Designing a minibinder for a YdhG-like protein

The site on this YdhG-like domain-containing protein from Paenibacillaceae poses a mixed chemical problem. Greasy side chains lie among lysines, arginines and polar loops, so an 80-residue helical binder must cover the former without stranding the latter. All structures and binding effects here come from computation, not experiment.

Target: MTAKKDNNKTKKLTGQEQAEKFLSELNHPLKPEIEYVRNIIREANDQLSEHMKWNAPSYFIHGDDRITFNLHGKEGFRLIFHCGSKVTEHAKGKPLFEDSTELLEWLAGDRAAIRFRSLDEIELKKESLKQVVNKWIDVTKDI

Starting binder: MARREGLSLEEIKRDLVAEAREQLAQMERDGEDGRDPHDIYFQQMAALDGFLLDGEITEEQYVALRRRIIAEYRARRRAQ

The two are predicted to dock like this:
Amino acid sequence: MTAKKDNNKTKKLTGQEQAEKFLSELNHPLKPEIEYVRNIIREANDQLSEHMKWNAPSYFIHGDDRITFNLHGKEGFRLIFHCGSKVTEHAKGKPLFEDSTELLEWLAGDRAAIRFRSLDEIELKKESLKQVVNKWIDVTKDI
Amino acid sequence: MARREGLSLEEIKRDLVAEAREQLAQMERDGEDGRDPHDIYFQQMAALDGFLLDGEITEEQYVALRRRIIAEYRARRRAQ
């Protein structure tokens, strides 16, 4: 009898299953916090699909990515809000919209980030994060 | 009116702190062969965002590098 536990190849994984496998194997000091933010995004907007991009979970709609984890940085981790394959007229300056949550750090007019450092911080930001996820998608989904 | 670029992509890479420079170089080596231009663009932008957020490049450097990345993306798209 062969050991069944070694048969861990190689069903074709969905994008969501790929993200779940990545997270299960992730060695990051804030892994639980990353998983919590992932759950917040998925609860916020059920039109987003999930897959892996650049070694991180990424959220897409209409076949193009909009929100992607950035796990390589110092002092925490980030979400990057962006326009996927599209370069917009806002790339050079003005933000796509006025962010009433004040969570977004604008990198360019069409790219922004949120940094998370702890579970307490994520709990404080949770409702605002849901709001800005939905606002970002509403503004960018048809670009 | 097009703006003049003050630095080429190669000049900007030389000015990065050594760690950021090596990370960018490794990403280029890991991802180059046979890749969709959008995947290259995405990877380069993800790295660039990280460098800015970590204080490893200035906003001026970010703007210049992004301009080059976009130009290269468009050129790769046209070559396909």

The starting binder leans mainly on its second helix, with support from the third. Each mutant carries swaps in the binder and is compared with the working design, the best so far.

1. What does Asp30Asn do in helix 1? It is predicted to improve binding, and the mutant becomes the working design. Asp30 has no steady target contact, and Asn30 only grazes target Asn55. However, binder Gln23 now hydrogen-bonds to Asn55 and rests against target His72, while helix 2 gives up some contacts. Removing the charge may let helix 1 settle closer.

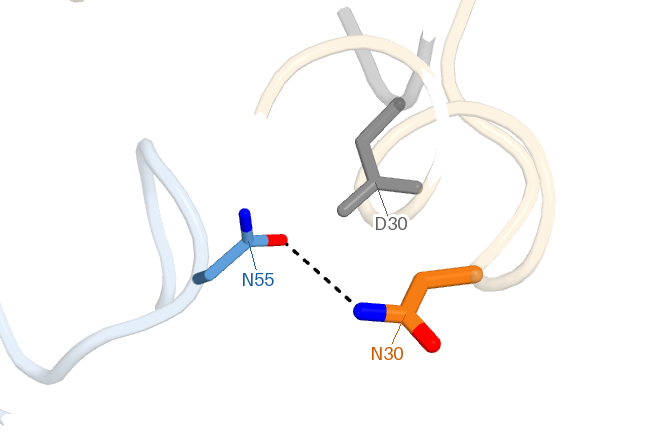
Asp30Asn near target Asn55, with the old binder overlaid on the new pose; old side chains are gray, new ones orange and target residues blue. Only one of the repeated predictions is pictured each time, with dashes for its possible hydrogen bonds; the discussion ignores those that don't recur across predictions.

2. How does Glu19Ser + Asp39Leu + Asp54Glu fare? It underperforms badly in silico. Ser19 loses a faint touch on target His72, and Glu54 keeps the salt bridges to target Arg78 and Arg115. Leu39 gives up a salt bridge to target Lys53 and a hydrogen bond to target Trp54. That is the most visible loss, but no swap is isolated.

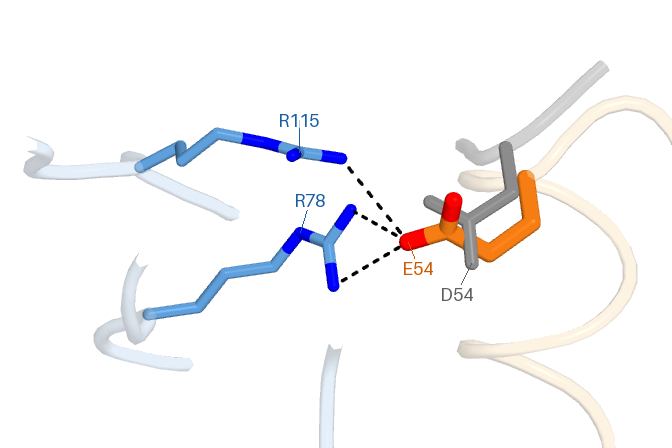
Asp54Glu with target Arg78 and Arg115.

3. What follows from Phe42Leu + Asp49Glu + Leu53Asp in helix 2? The mutant is predicted to impair binding severely, and it cannot be placed reliably on the target. In the working design, Phe42 lies against target Trp54, Thr68 and His82, Asp49 pairs with target Arg111, and Leu53 covers a patch including target Leu107 and Ala113. A carboxylate would plausibly suit that greasy patch poorly, though any of the swaps could contribute.

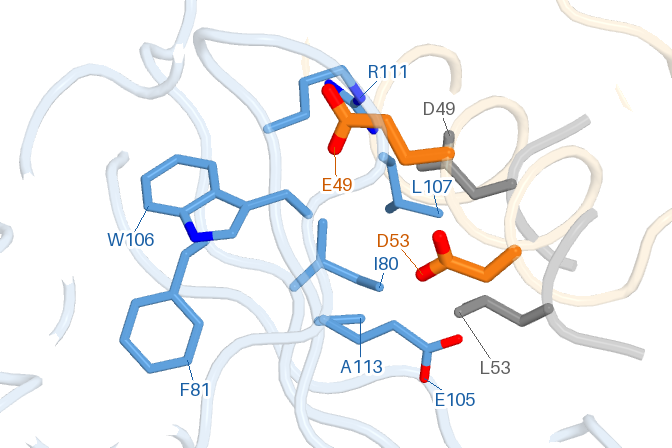
Leu53Asp and Asp49Glu overlaid on the earlier design's pose, near target residues including Ile80, Leu107, Arg111 and Ala113.

4. What about Gln23Phe? This swap is predicted to be very harmful. Gln23 hydrogen-bonds to target Asn55 through both backbone and side chain and touches target His72, whereas Phe23 finds no lasting partner. Binder Gln26 also leaves Asn55, suggesting that the bulky ring disturbs the seating of helix 1.

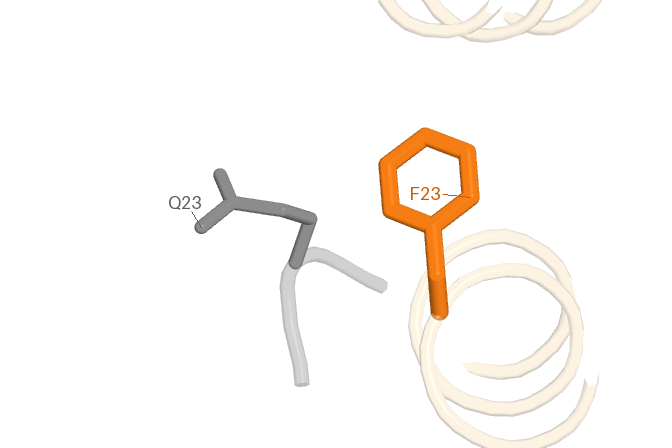
Gln23Phe, with the old binder overlaid on the new pose and no target residue near enough to draw.

5. How does Gln23Leu + Asp39Ser + Ala46Leu compare? It outperforms in silico and is carried forward as the working design. Leu23 retains the backbone bond to target Asn55 and the contact with His72. Ser39 loses the salt bridge to target Lys53 but still hydrogen-bonds to Trp54. Leu46 reaches target Asn70 and Ile80, where alanine made little contact, and binder Glu32 now bonds to the backbone of target Trp54 and Asn55. Better filling of the interface is a plausible reason, but the credit belongs to the set.

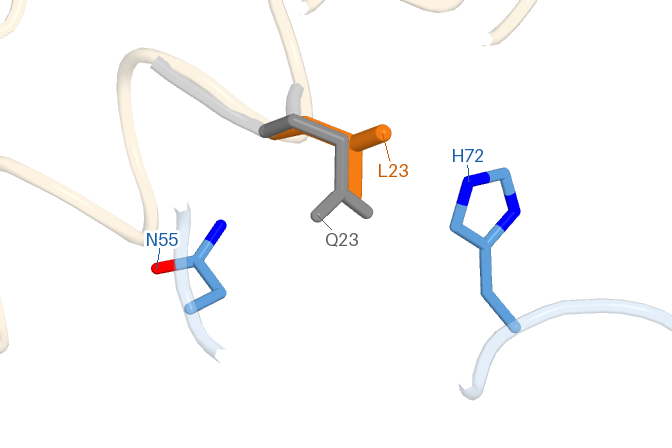
Gln23Leu with target Asn55 and His72.

6. What is the effect of Arg67Ile in helix 3? It is predicted to be harmless, with no gain, so the working design stays. Arg67 merely brushes target Glu89 and Ala91, and Ile67 makes no steady contact. This position appears to contribute little.

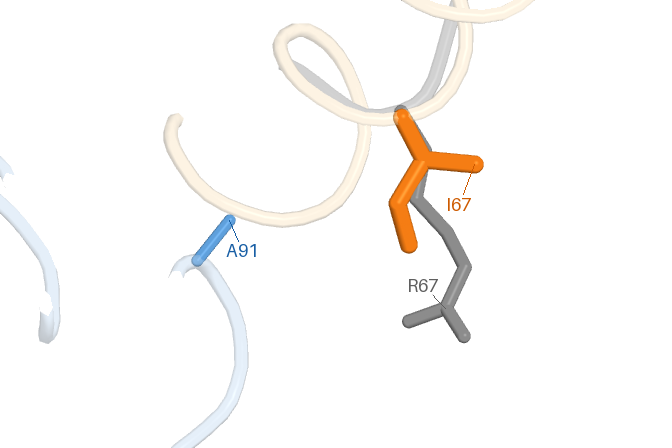
Arg67Ile near target Ala91.

7. What happens with Asn30Gln + Glu32Asp + Phe42Leu? Together they are predicted to impair binding greatly. Gln30 loses the hydrogen bond that Asn30 now makes to target Asn55. The shorter Asp32 pairs with target Lys53 but no longer bonds to the backbone of Trp54 and Asn55. Leu42 keeps target Trp54 but trades Thr68 and His82 for Asp65, Gly84 and Ser85. The whole binder shifts, and no single swap can be blamed.

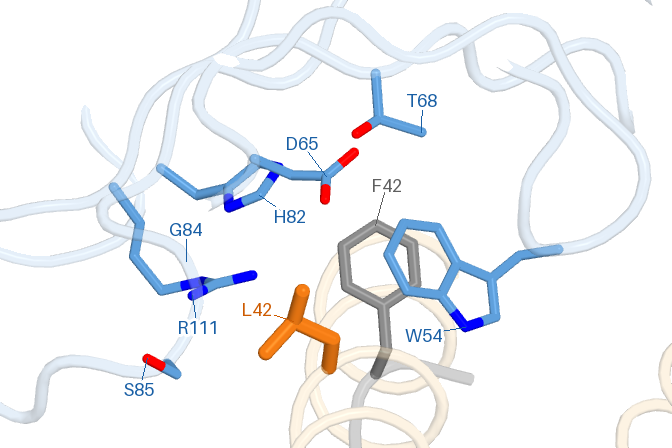
Phe42Leu among target residues including Trp54, Asp65, Thr68, His82, Gly84 and Ser85.

8. Where does Asn30Glu lead? It underperforms by a wide margin in silico. The hydrogen bond to target Asn55 fades to a light touch. Since aspartate also trails asparagine here, negative charge seems unwelcome beside this target loop.

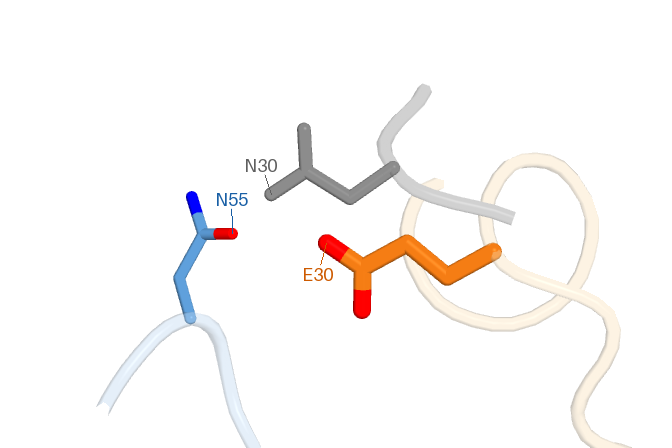
Asn30Glu with target Asn55.

9. How does the shorter amide of Gln26Asn behave? Predicted binding is essentially unchanged, and the swap is not kept. Asn26 still lies against target Asn55 and adds a hydrogen bond to it, while binder Asn30 loses its own. One bond seems to substitute for the other.

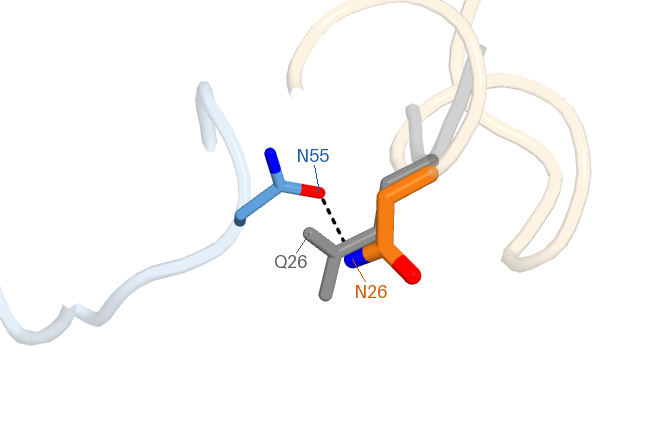
Gln26Asn with target Asn55.

10. What does Leu23Glu bring? It is predicted to be neither helpful nor harmful, so Leu23 remains. Glu23 keeps the backbone bond to target Asn55 and adds side-chain hydrogen bonds to Asn55 and His72. Binder Ser39 and Leu46 lose contacts with target Trp54 and Asn70, respectively. These losses, or the cost of stripping water from a carboxylate, may offset the new bonds.

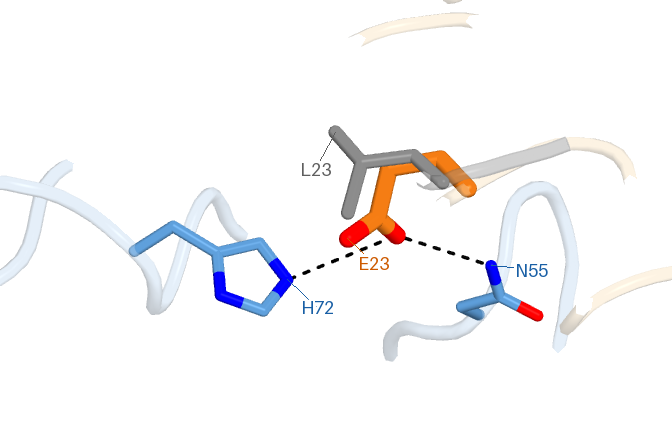
Leu23Glu with target Asn55 and His72.

11. What comes of Leu52Asn + Arg67Asn + Arg74Gln? The mutant draws level in silico and is not adopted. Asn52 touches target Leu107 as leucine does, and Asn67 stays peripheral. Gln74 forfeits the salt bridge to target Glu89 and the hydrogen bond to the backbone of Val87. Binder Arg66 also parts from target Asp110, but new bonds to the backbone of target Ser85 and Ala91 may compensate.

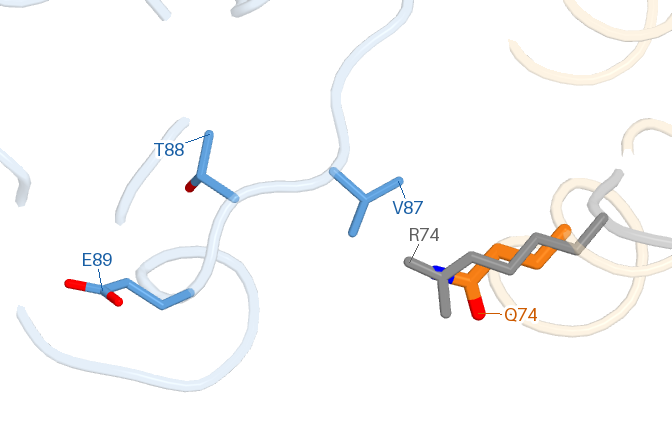
Arg74Gln with target Val87, Thr88 and Glu89.

12. How does Phe42Glu turn out? It is predicted to be highly harmful. Glu42 still touches target Trp54, hydrogen-bonds to His82 and gains a salt bridge to Arg111, but it loses Thr68. Binder Leu23 and Met27 also lose their backbone bonds to target Asn55. The new polar contacts apparently cannot replace a broad aromatic ring, which may also help hold the binder in register.

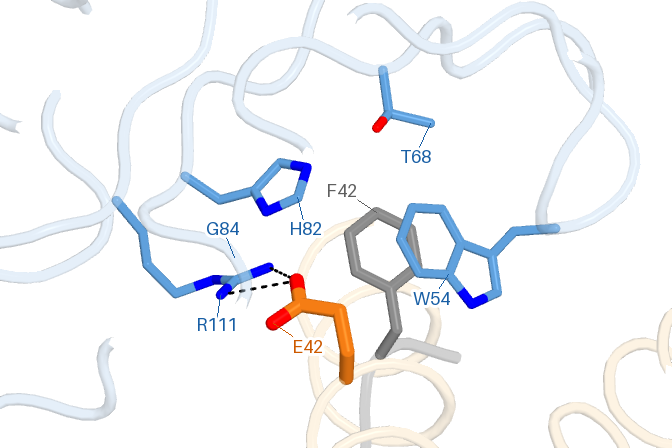
Phe42Glu among target Trp54, Thr68, His82, Gly84 and Arg111.

13. What results from Gln26Tyr + Ser39Val + Leu53Ala? This combination falls far behind the working design in silico. Tyr26 still rests on target Asn55, but Val39 has no hydroxyl to bond with target Trp54. Ala53 keeps target Arg78 while losing Glu105 and Leu107. Binder Asn30 and Glu32 lose hydrogen bonds too. Both lost polar contacts and thinner packing could matter, and this mutant cannot separate them.

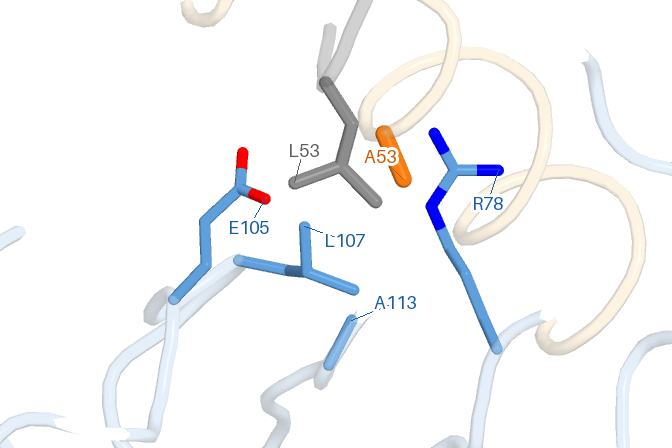
Leu53Ala with target Arg78, Glu105, Leu107 and Ala113.

14. What does trimming the side chain with Leu23Ala do? The swap is predicted to be harmless but no better, and is set aside. Ala23 loses target His72 yet preserves the backbone bond to Asn55. Of the residues tried here, only phenylalanine lacks that bond, so backbone placement probably matters more than side-chain contacts.

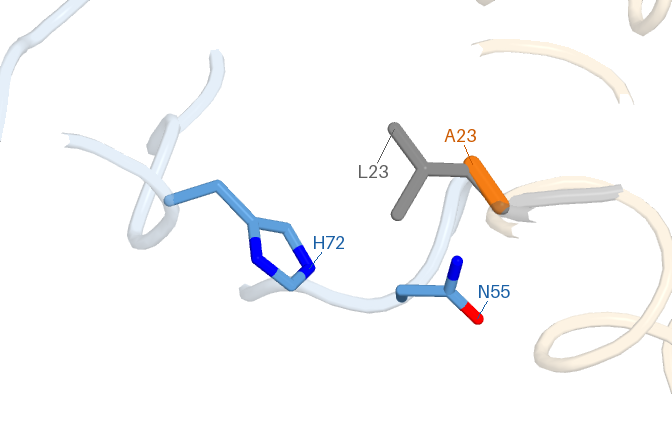
Leu23Ala with target Asn55 and His72.

15. How does Glu32Asp + Phe42Leu + Glu59Tyr perform? It is predicted to impair binding sharply. Asp32 loses the bonds to the backbone of target Trp54 and Asn55, Leu42 leaves target Thr68 and His82, and position 59 remains marginal. The binder shifts, and helix 1 loses its backbone bonds to Asn55. Mutant 7 shares the first two swaps and also shifts, which casts suspicion on that pair without distinguishing between them.

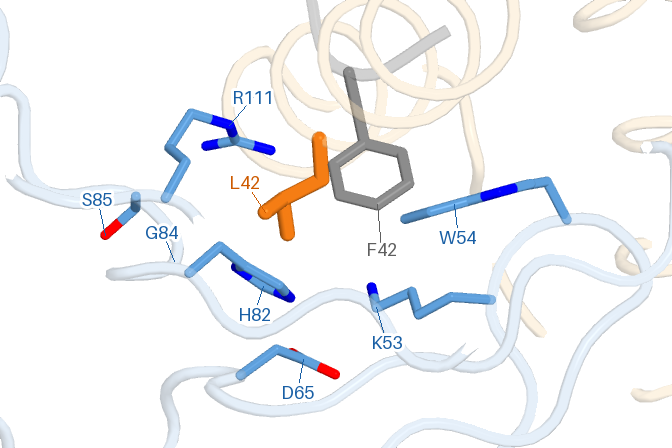
Phe42Leu among target residues including Trp54, His82, Gly84 and Ser85.

16. What about Arg74Leu? It makes no appreciable difference to predicted binding and is not kept. Leu74 just skims target Val87, giving up arginine's bond to that backbone and its salt bridge to Glu89. As mutant 11 also suggests, these interactions seem dispensable, perhaps because water competes well for them.

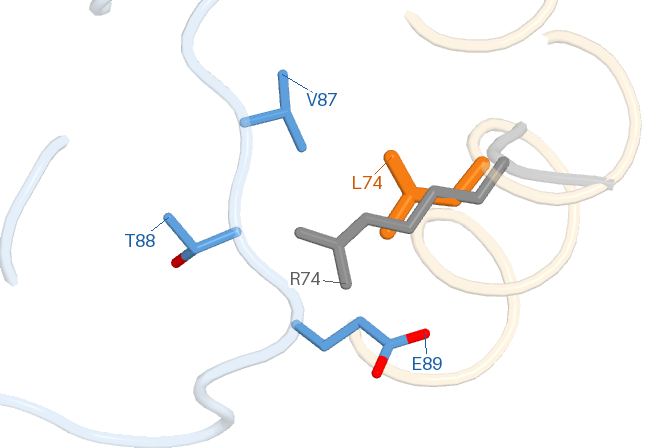
Arg74Leu with target Val87, Thr88 and Glu89.

The best design overall is mutant 5, carrying Gln23Leu + Asp30Asn + Asp39Ser + Ala46Leu. It far outperforms the starting binder in silico, and its interface is modelled with confidence.

Final binder: MARREGLSLEEIKRDLVAEARELLAQMERNGEDGRDPHSIYFQQMLALDGFLLDGEITEEQYVALRRRIIAEYRARRRAQ

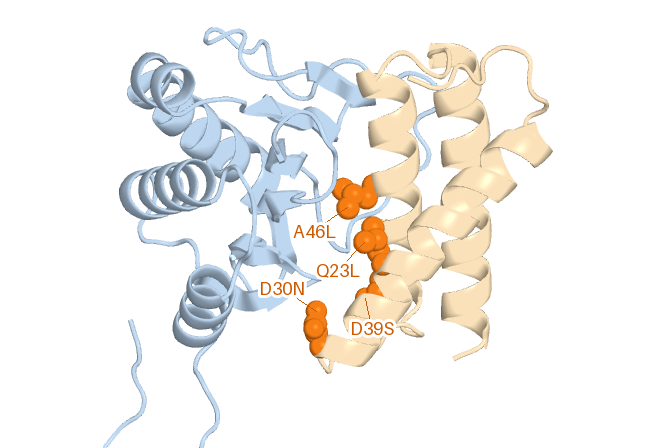
The final complex, with the target pale blue, the binder pale orange and side chains that differ from the start as orange spheres.

What does this target want? The predictions favor a nonpolar face on binder helix 2: aromatic Phe42 against target Trp54, Thr68 and His82, Leu46 against Ile80, and Leu53 against Leu107. Beside them, binder Asp49 and Asp54 pair with target arginines. The evidence is firmest at position 42, since swaps at 46, 49, 53 and 54 appear only in combinations.

Around target Trp54 and Asn55, the predictions favor neutral asparagine at binder position 30 and a position 23 that preserves its backbone bond. Less certainly, they favor the reach of Glu32 and a hydrogen-bonding side chain at 39. Binder positions 67 and 74, and probably 52, are forgiving. They argue against an acid at 30 or 42, a bulky ring at 23, and combinations that shorten Glu32 or shrink Phe42 or Leu53.